# A helical minibinder against a DUF4440 protein from Psychrosphaera

The target was a DUF4440 domain-containing protein from Psychrosphaera, and the binder was a helical miniprotein of 77 residues.

Target sequence: MSLLLALALFTSAELASKNVAVEAQTNAEPQYQPVQQLFDGMREHNAEKIANAFVKGATLVRAKQTGQLKDTNISMFASSIAKRKKDYMDEQIIDYRIETFGNMANIWTYFVFYFNGNISHCGVNSIHVIQQDNDWKIAHLMDSAYQGNCEDFIEQYQPK

Starting binder sequence: DDEDELRDLAFQIAFDLLEELEAEIEVDPNSEEVRRLRRELQAILDAARAAGPEANQAFFEAMLGLDQLEMEIAEAQ

Predicted starting complex, target first:
């Protein structure tokens, strides 16, 4: 095998790898962007990035196991996260699905929340997003915590 | 296990105090009772963080609850 043939094989593999990586990054659904923005903003301690993932008048709600709703002030939530710069708040989405109808979508996410590198809890976010101009924003987020072991939750819900 | 049980009790107390604090803020956010509850809650959370990570959900939720009430007090000024 000639030296030129060996060089061609190496460069071809490298280009294919880079092309795959670019496609994976650009294939994110636009309806999901505000969800990613929220969780990235929490990891970054960026109050503006967190708050701007939501439309004005949006709601952030926890479905408590008591059957009560806990309403969260979004600007205060963002400020609380932003001031706690020594804490790492990392929500990982293990799978999700989206149903879109015109300027509205419903996003069902299976999450695991890590606090300072350890599992805090896991569960589901039920997220409604609305299109404003060219951007999507969260209009409503309700979350509910899984009451069992999060290792079992991950095994059950992560993509096969 | 005895440490886990004491930690769980401490968080139950913290959640009860958060409910009491929320009610007292509605009455008078500048009262001595509000100031006392804020100090007690912060002391419990500080001790619980030092005890370890096994109650992270409860700690995180109580921490955010106190932060939110602290900001409500500040905005009432």
């Amino acid at each position: 095998m000639s030296l030129l043939l060996a060089l061609a094989l190496f460069t071809s593999a490298e280009l294919a790898s880079k092309n795959v990586a670019v496609e994976a990054q650009t294939n994110a659904e636009p309806q999901y962007q505000p969800v990613q923005q929220l969780f990235d903003g929490m990891r970054e301690h960026n109050a503006e990035k967190i708050a701007n993932a939501f439309v004005k008048g949006a709601t952030l709600v926890r479905a408590k196991q008591t059957g009560q709703l806990k309403d969260t002030n979004i600007s205060m939530f963002a400020s609380s996260i932003a001031k706690r710069k020594k804490d790492y708040m990392d929500e990982q989405i293990i799978d999700y699905r989206i149903e879109t109808f015109g300027n509205m979508a419903n996003i069902w996410t299976y999450f695991v929340f890590y606090f300072n590198g350890n599992i805090s809890h896991c569960g589901v976010n039920s997220i409604h997003v609305i299109q404003q101009d060219n951007d999507w924003k969260i209009a409503h987020l309700m979350d509910s915590a899984y009451q069992g072991n999060c290792e079992d939750f991950i095994e059950q819900y992560q993509p096969k | 296990d005895d440490e886990d049980e004491l930690r769980d009790l401490a968080f139950q107390i913290a959640f009860d105090l958060l409910e009491e604090l929320e009610a007292e803020i509605e009455v008078d956010p500048n009262s001595e009772e509000v100031r006392r509850l804020r100090r007690e809650l912060q002391a419990i959370l500080d001790a619980a963080r030092a005890a370890g990570p096994e109650a992270n959900q409860a700690f995180f939720e109580a921490m955010l609850g106190l932060d939110q009430l602290e900001m409500e007090i500040a905005e009432a000024q």

The site on the target spanned a helix and neighbouring strands. The helix presented Met76, Phe77, Ser79, Ser80, Ile81 and Lys83, followed by Arg84 and Asp87 in a loop. The strands contributed Arg62, Met89, Phe113, Phe115, Ser120 and His121. The binder lay against this surface mainly through its third helix and the loop leading into it.

Each variant was made from the working design, the best found up to that point, and compared with it. All structures and outcomes described here were computed, and none was measured in an experiment.

## 1. Pro53 to His, Asn56 to Val and Asp67 to Glu

Computationally, the binder carrying Pro53 to His, Asn56 to Val and Asp67 to Glu bound far less well than the starting design, which remained the working design.

In the binder's loop, Pro53 had rested on target Asn118, and Asn56 had hydrogen-bonded to the backbone of target Phe115. On the third helix, Asp67 had hydrogen-bonded to target Ser80 and formed salt bridges with Lys83 and Arg84. The variant had no reliable placement on the target, so its new contacts could not be read, nor the loss assigned to one change.

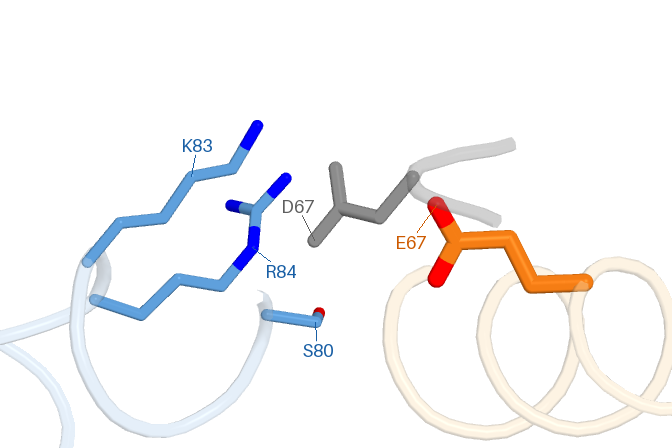
Asp67 to Glu near target Ser80, Lys83 and Arg84, with the variant laid onto the earlier design's pose, the old side chain gray, the new one orange and target residues blue. Each close-up shows one of several predicted models, with close polar atoms joined by dashes; only those that persist from model to model count as bonds in the text.

## 2. Asp67 to Asn and Met71 to Ile

Asp67 to Asn with Met71 to Ile amounted to a large downgrade in predicted binding, and both were discarded.

Asparagine has nearly the shape of aspartate but lacks the charge that paired with target Lys83 and Arg84. Binder Met71 had stretched across target Met76, Ser79 and Ser80, a span that the shorter, branched isoleucine might not cover. Either loss could have mattered, but the modelled complex was too uncertain to tell.

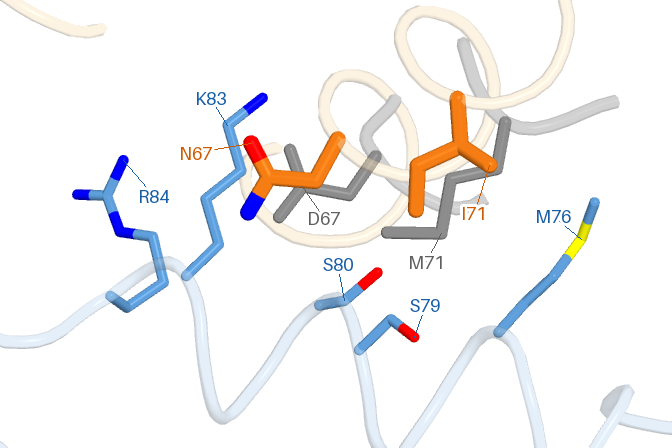
Asp67 to Asn and Met71 to Ile beside target Met76, Ser79, Ser80, Lys83 and Arg84.

## 3. Asn56 to Val

Incorporating Asn56 to Val alone reduced predicted affinity, and the working design stood.

Besides its hydrogen bond to the backbone of target Phe115, the asparagine had lain against that residue and Ser120. Valine has no polar side-chain group and favors different backbone angles, so it may have cost the bond or reshaped the loop. No dependable pose emerged to settle which. The drop was smaller than in variant 1, suggesting that the other changes there had added to the damage.

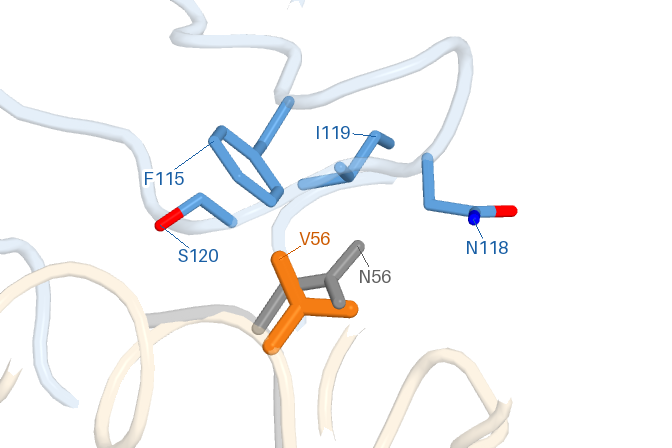
Asn56 to Val near target Phe115, Asn118, Ile119 and Ser120.

## 4. Asn56 to Leu and Met63 to Trp

For Asn56 to Leu with Met63 to Trp, predicted binding worsened greatly, and neither was kept.

Leucine, like valine, removed the amide from binder position 56. Met63, on the third helix, had fitted against target Arg84 and Phe115, where a rigid indole might be harder to accommodate than a flexible chain. The variant could not be positioned with confidence, so both explanations remained conjectures.

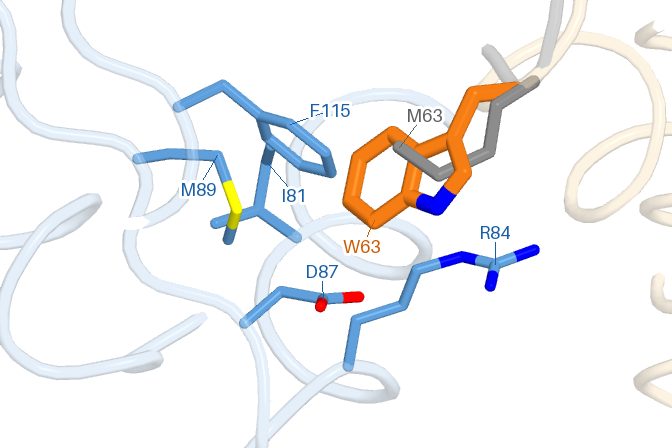
Met63 to Trp among target Ile81, Arg84, Asp87, Met89 and Phe115.

## 5. Val34 to Thr, Pro53 to Phe and Gln57 to Leu

The binder carrying Val34 to Thr, Pro53 to Phe and Gln57 to Leu was computed to bind much more weakly, and was set aside.

Binder Val34, on the second helix, had made no lasting contact with the target. Pro53 had touched target Asn118, while Gln57 had leaned on His121 and hydrogen-bonded through its backbone to Ser120. With no trustworthy pose for the variant, an effect on the binder's own fold could not be separated from one at the interface.

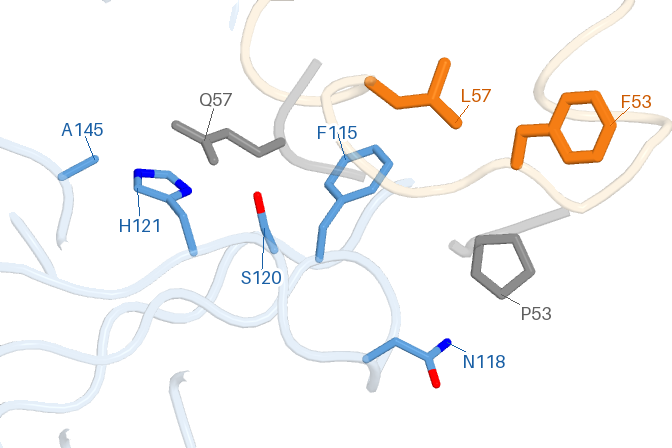
Gln57 to Leu and Pro53 to Phe near target Phe115, Asn118, Ser120 and His121, with the variant laid onto the earlier design's pose.

## 6. Leu64 to Met

Leu64 to Met was an upgrade to predicted binding, and this variant became the working design.

The leucine, on the binder's third helix, had packed against target Phe77. Methionine kept that contact and also reached Ser80 and Ile81, probably because its longer, unbranched chain could follow the surface of the target helix. Farther along the interface, binder Asn56 exchanged its packing on target Ser120 for a hydrogen bond from its own backbone, and Gln57 gained a backbone-to-backbone bond with the same serine.

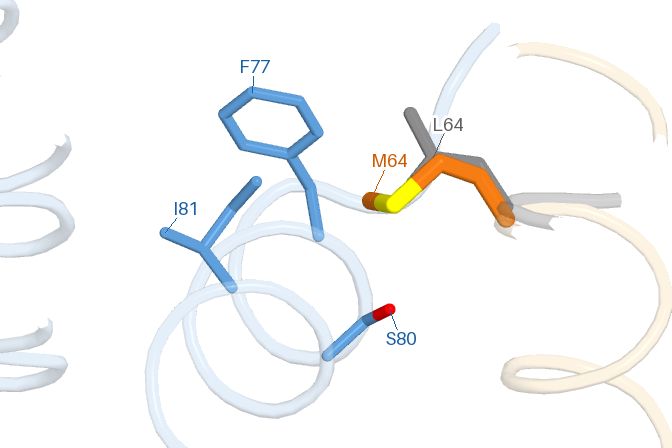
Leu64 to Met against target Phe77, Ser80 and Ile81.

## 7. Ala55 to Val and Asp67 to Trp

Introducing Ala55 to Val and Asp67 to Trp sharply lowered predicted affinity, so only Met64 was carried onward.

Binder Ala55, in the loop, had only grazed target Phe115, Ile119 and Ser120. Asp67 had been much more engaged, and tryptophan put a bulky, neutral ring in place of its carboxylate beside target Lys83 and Arg84. That seemed the likelier cause, although the changes came together and yielded no credible pose.

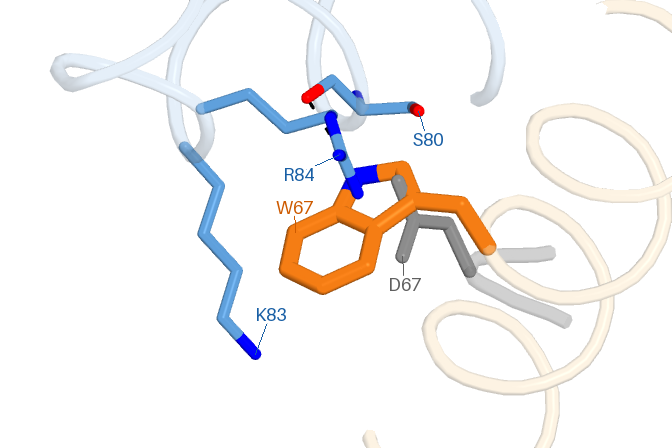
Asp67 to Trp beside target Ser80, Lys83 and Arg84.

## 8. Gln57 to Glu, Met71 to Asp and Glu75 to Arg

With Gln57 to Glu, Met71 to Asp and Glu75 to Arg, modelled binding worsened, and the changes were dropped.

Binder Glu57 formed a salt bridge with target Arg62 while retaining the backbone-to-backbone bond with Ser120 and the contact with His121. Asp71 paired with target Lys83, and Arg75 settled on Met76, which the glutamate had hardly reached. However, the packing of Met71 on target Met76, Ser79 and Ser80 was gone. Exposed salt bridges compete with water, and these may not have repaid that loss.

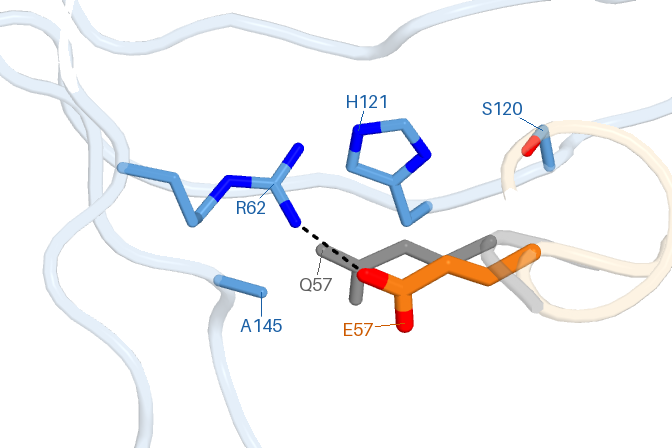
Gln57 to Glu near target Arg62, Ser120, His121 and Ala145.

## 9. Ala55 to Val, Asn56 to Tyr and Met63 to Val

In the calculations, the binder carrying Ala55 to Val, Asn56 to Tyr and Met63 to Val bound far worse than the working design, which was retained.

The changes added bulk to the loop where binder Asn56 had hydrogen-bonded to target Ser120. They also shortened the side chain that had reached target Arg84 and Phe115 from position 63. Once again, replacing Asn56 coincided with an unresolved pose, though the individual contributions were unknown.

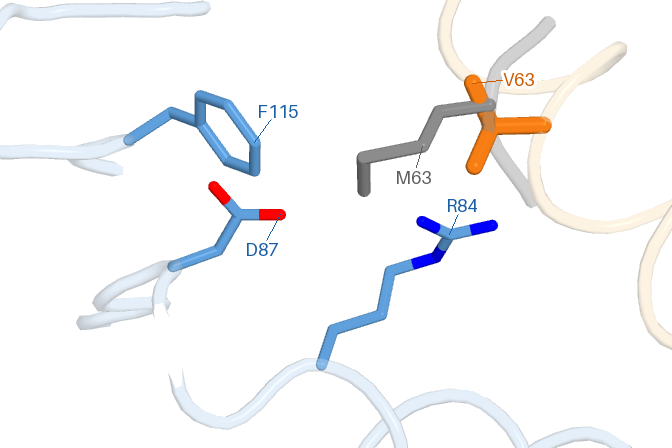
Met63 to Val near target Arg84, Asp87 and Phe115.

## 10. Arg49 to Leu and Phe59 to Tyr

Arg49 to Leu with Phe59 to Tyr counted as a downgrade in predicted binding and was not adopted.

Binder Arg49, on the second helix, had formed a salt bridge with target Asp87 while lying near the like charge of Arg84. Leucine removed both the attraction and the repulsion, and merely brushed Phe115. Tyr59 packed on target Phe115 as the phenylalanine had. Binder Gln57 also lost its backbone-to-backbone bond with Ser120, and Glu72 left Met76. The salt bridge may have been worth its awkward neighbour, but an effect of the added hydroxyl could not be excluded.

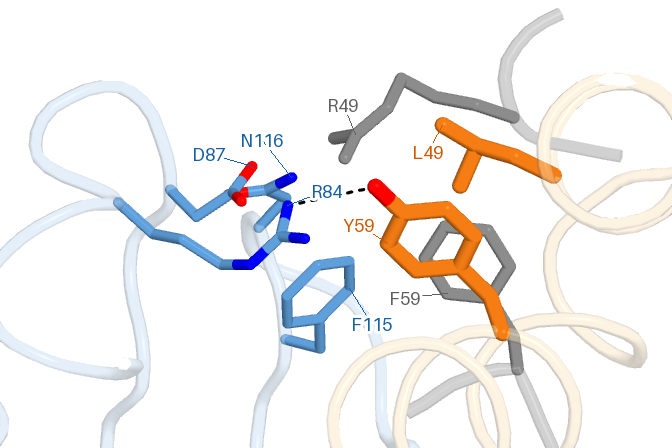
Arg49 to Leu and Phe59 to Tyr near target Arg84, Asp87, Phe115 and Asn116.

## 11. Ala55 to Ser

Incorporating Ala55 to Ser left predicted affinity about the same, and the alanine stayed.

Its glancing contacts with target Phe115, Ile119 and Ser120 gave way to no persistent contact at all. This binder position apparently contributed little at that stage and tolerated a small polar residue.

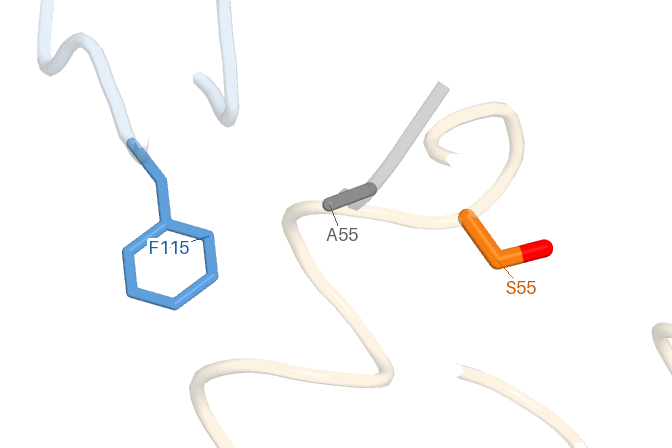
Ala55 to Ser near target Phe115.

## 12. Gln57 to Leu and Phe60 to Trp

For Gln57 to Leu with Phe60 to Trp, predicted binding improved, and both joined Met64 in the working design.

Binder Phe60 had sat on the hydrophobic patch formed by target Met89, Phe113 and Phe115. Tryptophan covered the same patch and extended to Ile81 and His121. Leu57 preserved the contact with His121 and the backbone-to-backbone bond with Ser120, which needs no polar side chain. In the binder's loop, Glu54 gained a hydrogen bond to target Asn116 and Ala55 met Asn118, while on the third helix Met71 slipped off Ser79.

Fuller coverage by the indole was a plausible explanation, but neither change was tested alone. Leu57 had also appeared in variant 5, so that result had not meant that leucine was always excluded here.

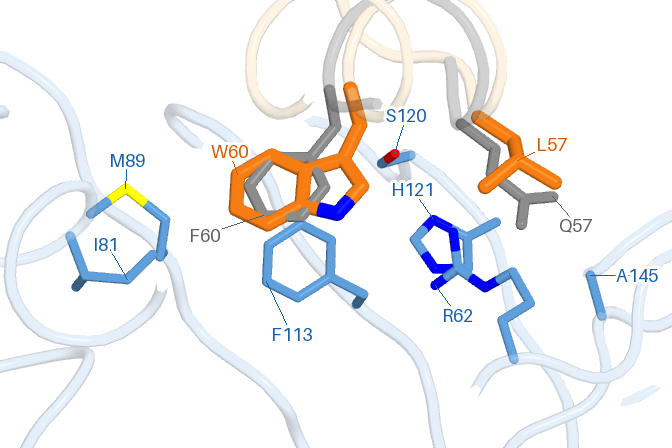
Phe60 to Trp and Gln57 to Leu with target Ile81, Met89, Phe113, Ser120 and His121.

## 13. Phe59 to Trp, Asp67 to Glu and Glu75 to Gln

Computationally, the binder carrying Phe59 to Trp, Asp67 to Glu and Glu75 to Gln bound much less favorably, and was discarded.

Binder Glu67 kept the salt bridge with target Arg84 but lost the hydrogen bond to Ser80, suggesting that length mattered as well as charge. Trp59 found no partner beyond target Phe115, and the neighbouring binder Met63 lost its contact with that ring. Gln75 gave up a faint contact with target Met76, while Met71 regained Ser79.

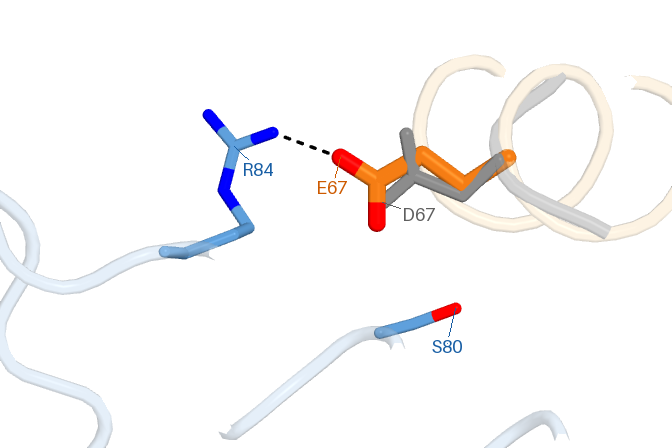
Asp67 to Glu beside target Ser80 and Arg84.

## 14. Phe59 to Trp and Gln68 to Val

Phe59 to Trp with Gln68 to Val was a step down in predicted binding, leaving the working design unchanged.

Trp59 again packed only on target Phe115. Val68 rested on target Met76, where the glutamine had skimmed Met76 and Lys70. Binder Met71 gained contacts with Ser79 and Lys83, but Met64 lost Ser80. These exchanges did not clearly explain the decline. The milder loss than in variant 13, which shared Trp59, was consistent with an additional cost from Glu67 there.

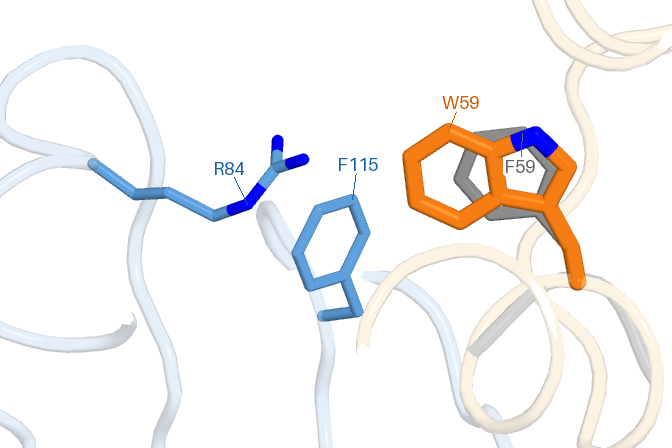
Phe59 to Trp near target Arg84 and Phe115.

## 15. Arg39 to Glu, Pro53 to Phe and Glu54 to Asp

Introducing Arg39 to Glu, Pro53 to Phe and Glu54 to Asp raised predicted affinity, and all three entered the working design.

Binder positions 39, on the second helix, and 53, in the loop, had no sustained target contact before or after. Asp54 stayed against target Phe115 but lost the glutamate's hydrogen bond to Asn116, and binder Gln68 came to rest on Met76. The contacts did not account for the gain. A shift in loop conformation or in overall charge, toward a binder more attracted to this partly basic site, was possible.

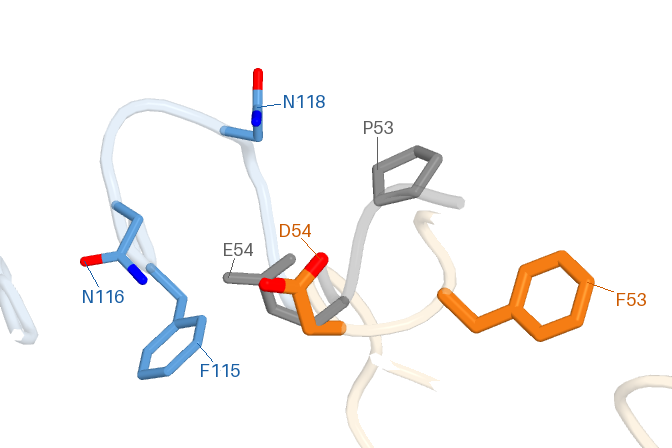
Glu54 to Asp and Pro53 to Phe near target Phe115, Asn116 and Asn118.

## 16. Val27 to Arg

With Val27 to Arg, predicted binding held at about the same level, and the valine was retained.

Neither side chain at this position on the binder's first helix made steady contact with the target, which probably explained why so large a chemical change mattered so little.

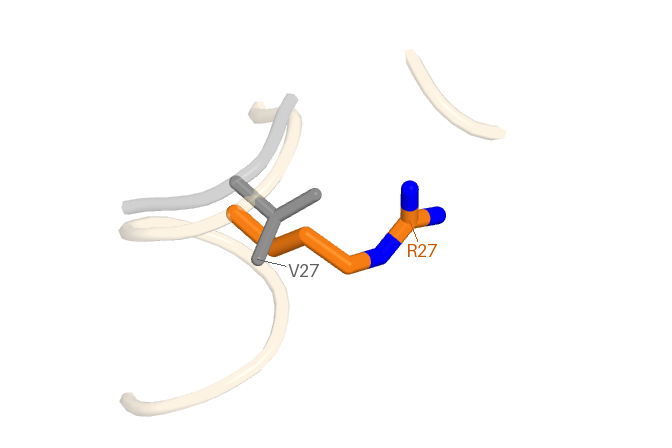
Val27 to Arg, with no target residue close enough to be drawn.

## The final design and what the target favored

The best design overall was variant 15, which had a confidently modelled interface and was predicted to bind far better than the start. It carried Arg39 to Glu, Pro53 to Phe, Glu54 to Asp, Gln57 to Leu, Phe60 to Trp and Leu64 to Met.

Final binder sequence: DDEDELRDLAFQIAFDLLEELEAEIEVDPNSEEVRRLREELQAILDAARAAGFDANLAFWEAMMGLDQLEMEIAEAQ

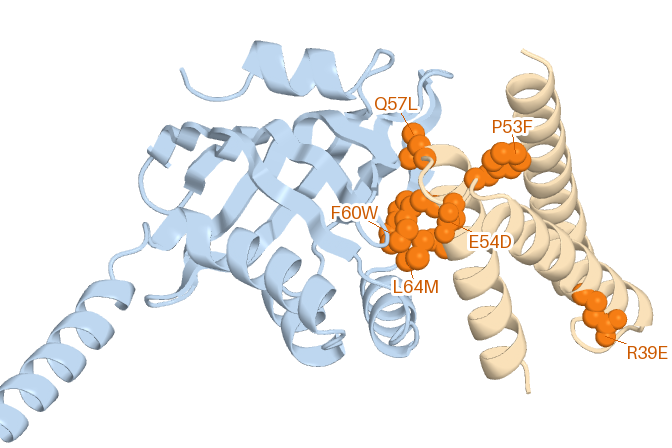
The whole final complex, with the target pale blue, the binder pale orange and the side chains that differ from the start as orange spheres.

The predictions favored a hydrophobic face on the binder's third helix. Trp60, introduced together with Leu57, covered target Ile81, Met89, Phe113, Phe115 and His121. Flexible methionines at 63, 64 and 71 followed the surface from target Phe115 and Arg84 along the helix to Met76, and Met64 was the only improvement traced to a single change.

Around that face, the predictions favored specific polar residues: a short, acidic Asp67 against target Ser80, Lys83 and Arg84, and Asn56 in the loop, with the backbone at 56 and 57 bonded to Ser120. The final design also retained salt bridges from binder Arg49 to target Asp87 and from binder Glu61 to target Arg62. Binder positions 27 and 55 tolerated arginine and serine, respectively.

The predictions argued against hydrophobic replacements for Asn56, lengthening or neutralizing Asp67, enlarging Phe59, replacing Met63 or Met71, and trading packing for exposed salt bridges. Of these cautions, only Asn56 to Val rested on a change made alone, and the rest were inferred from combinations.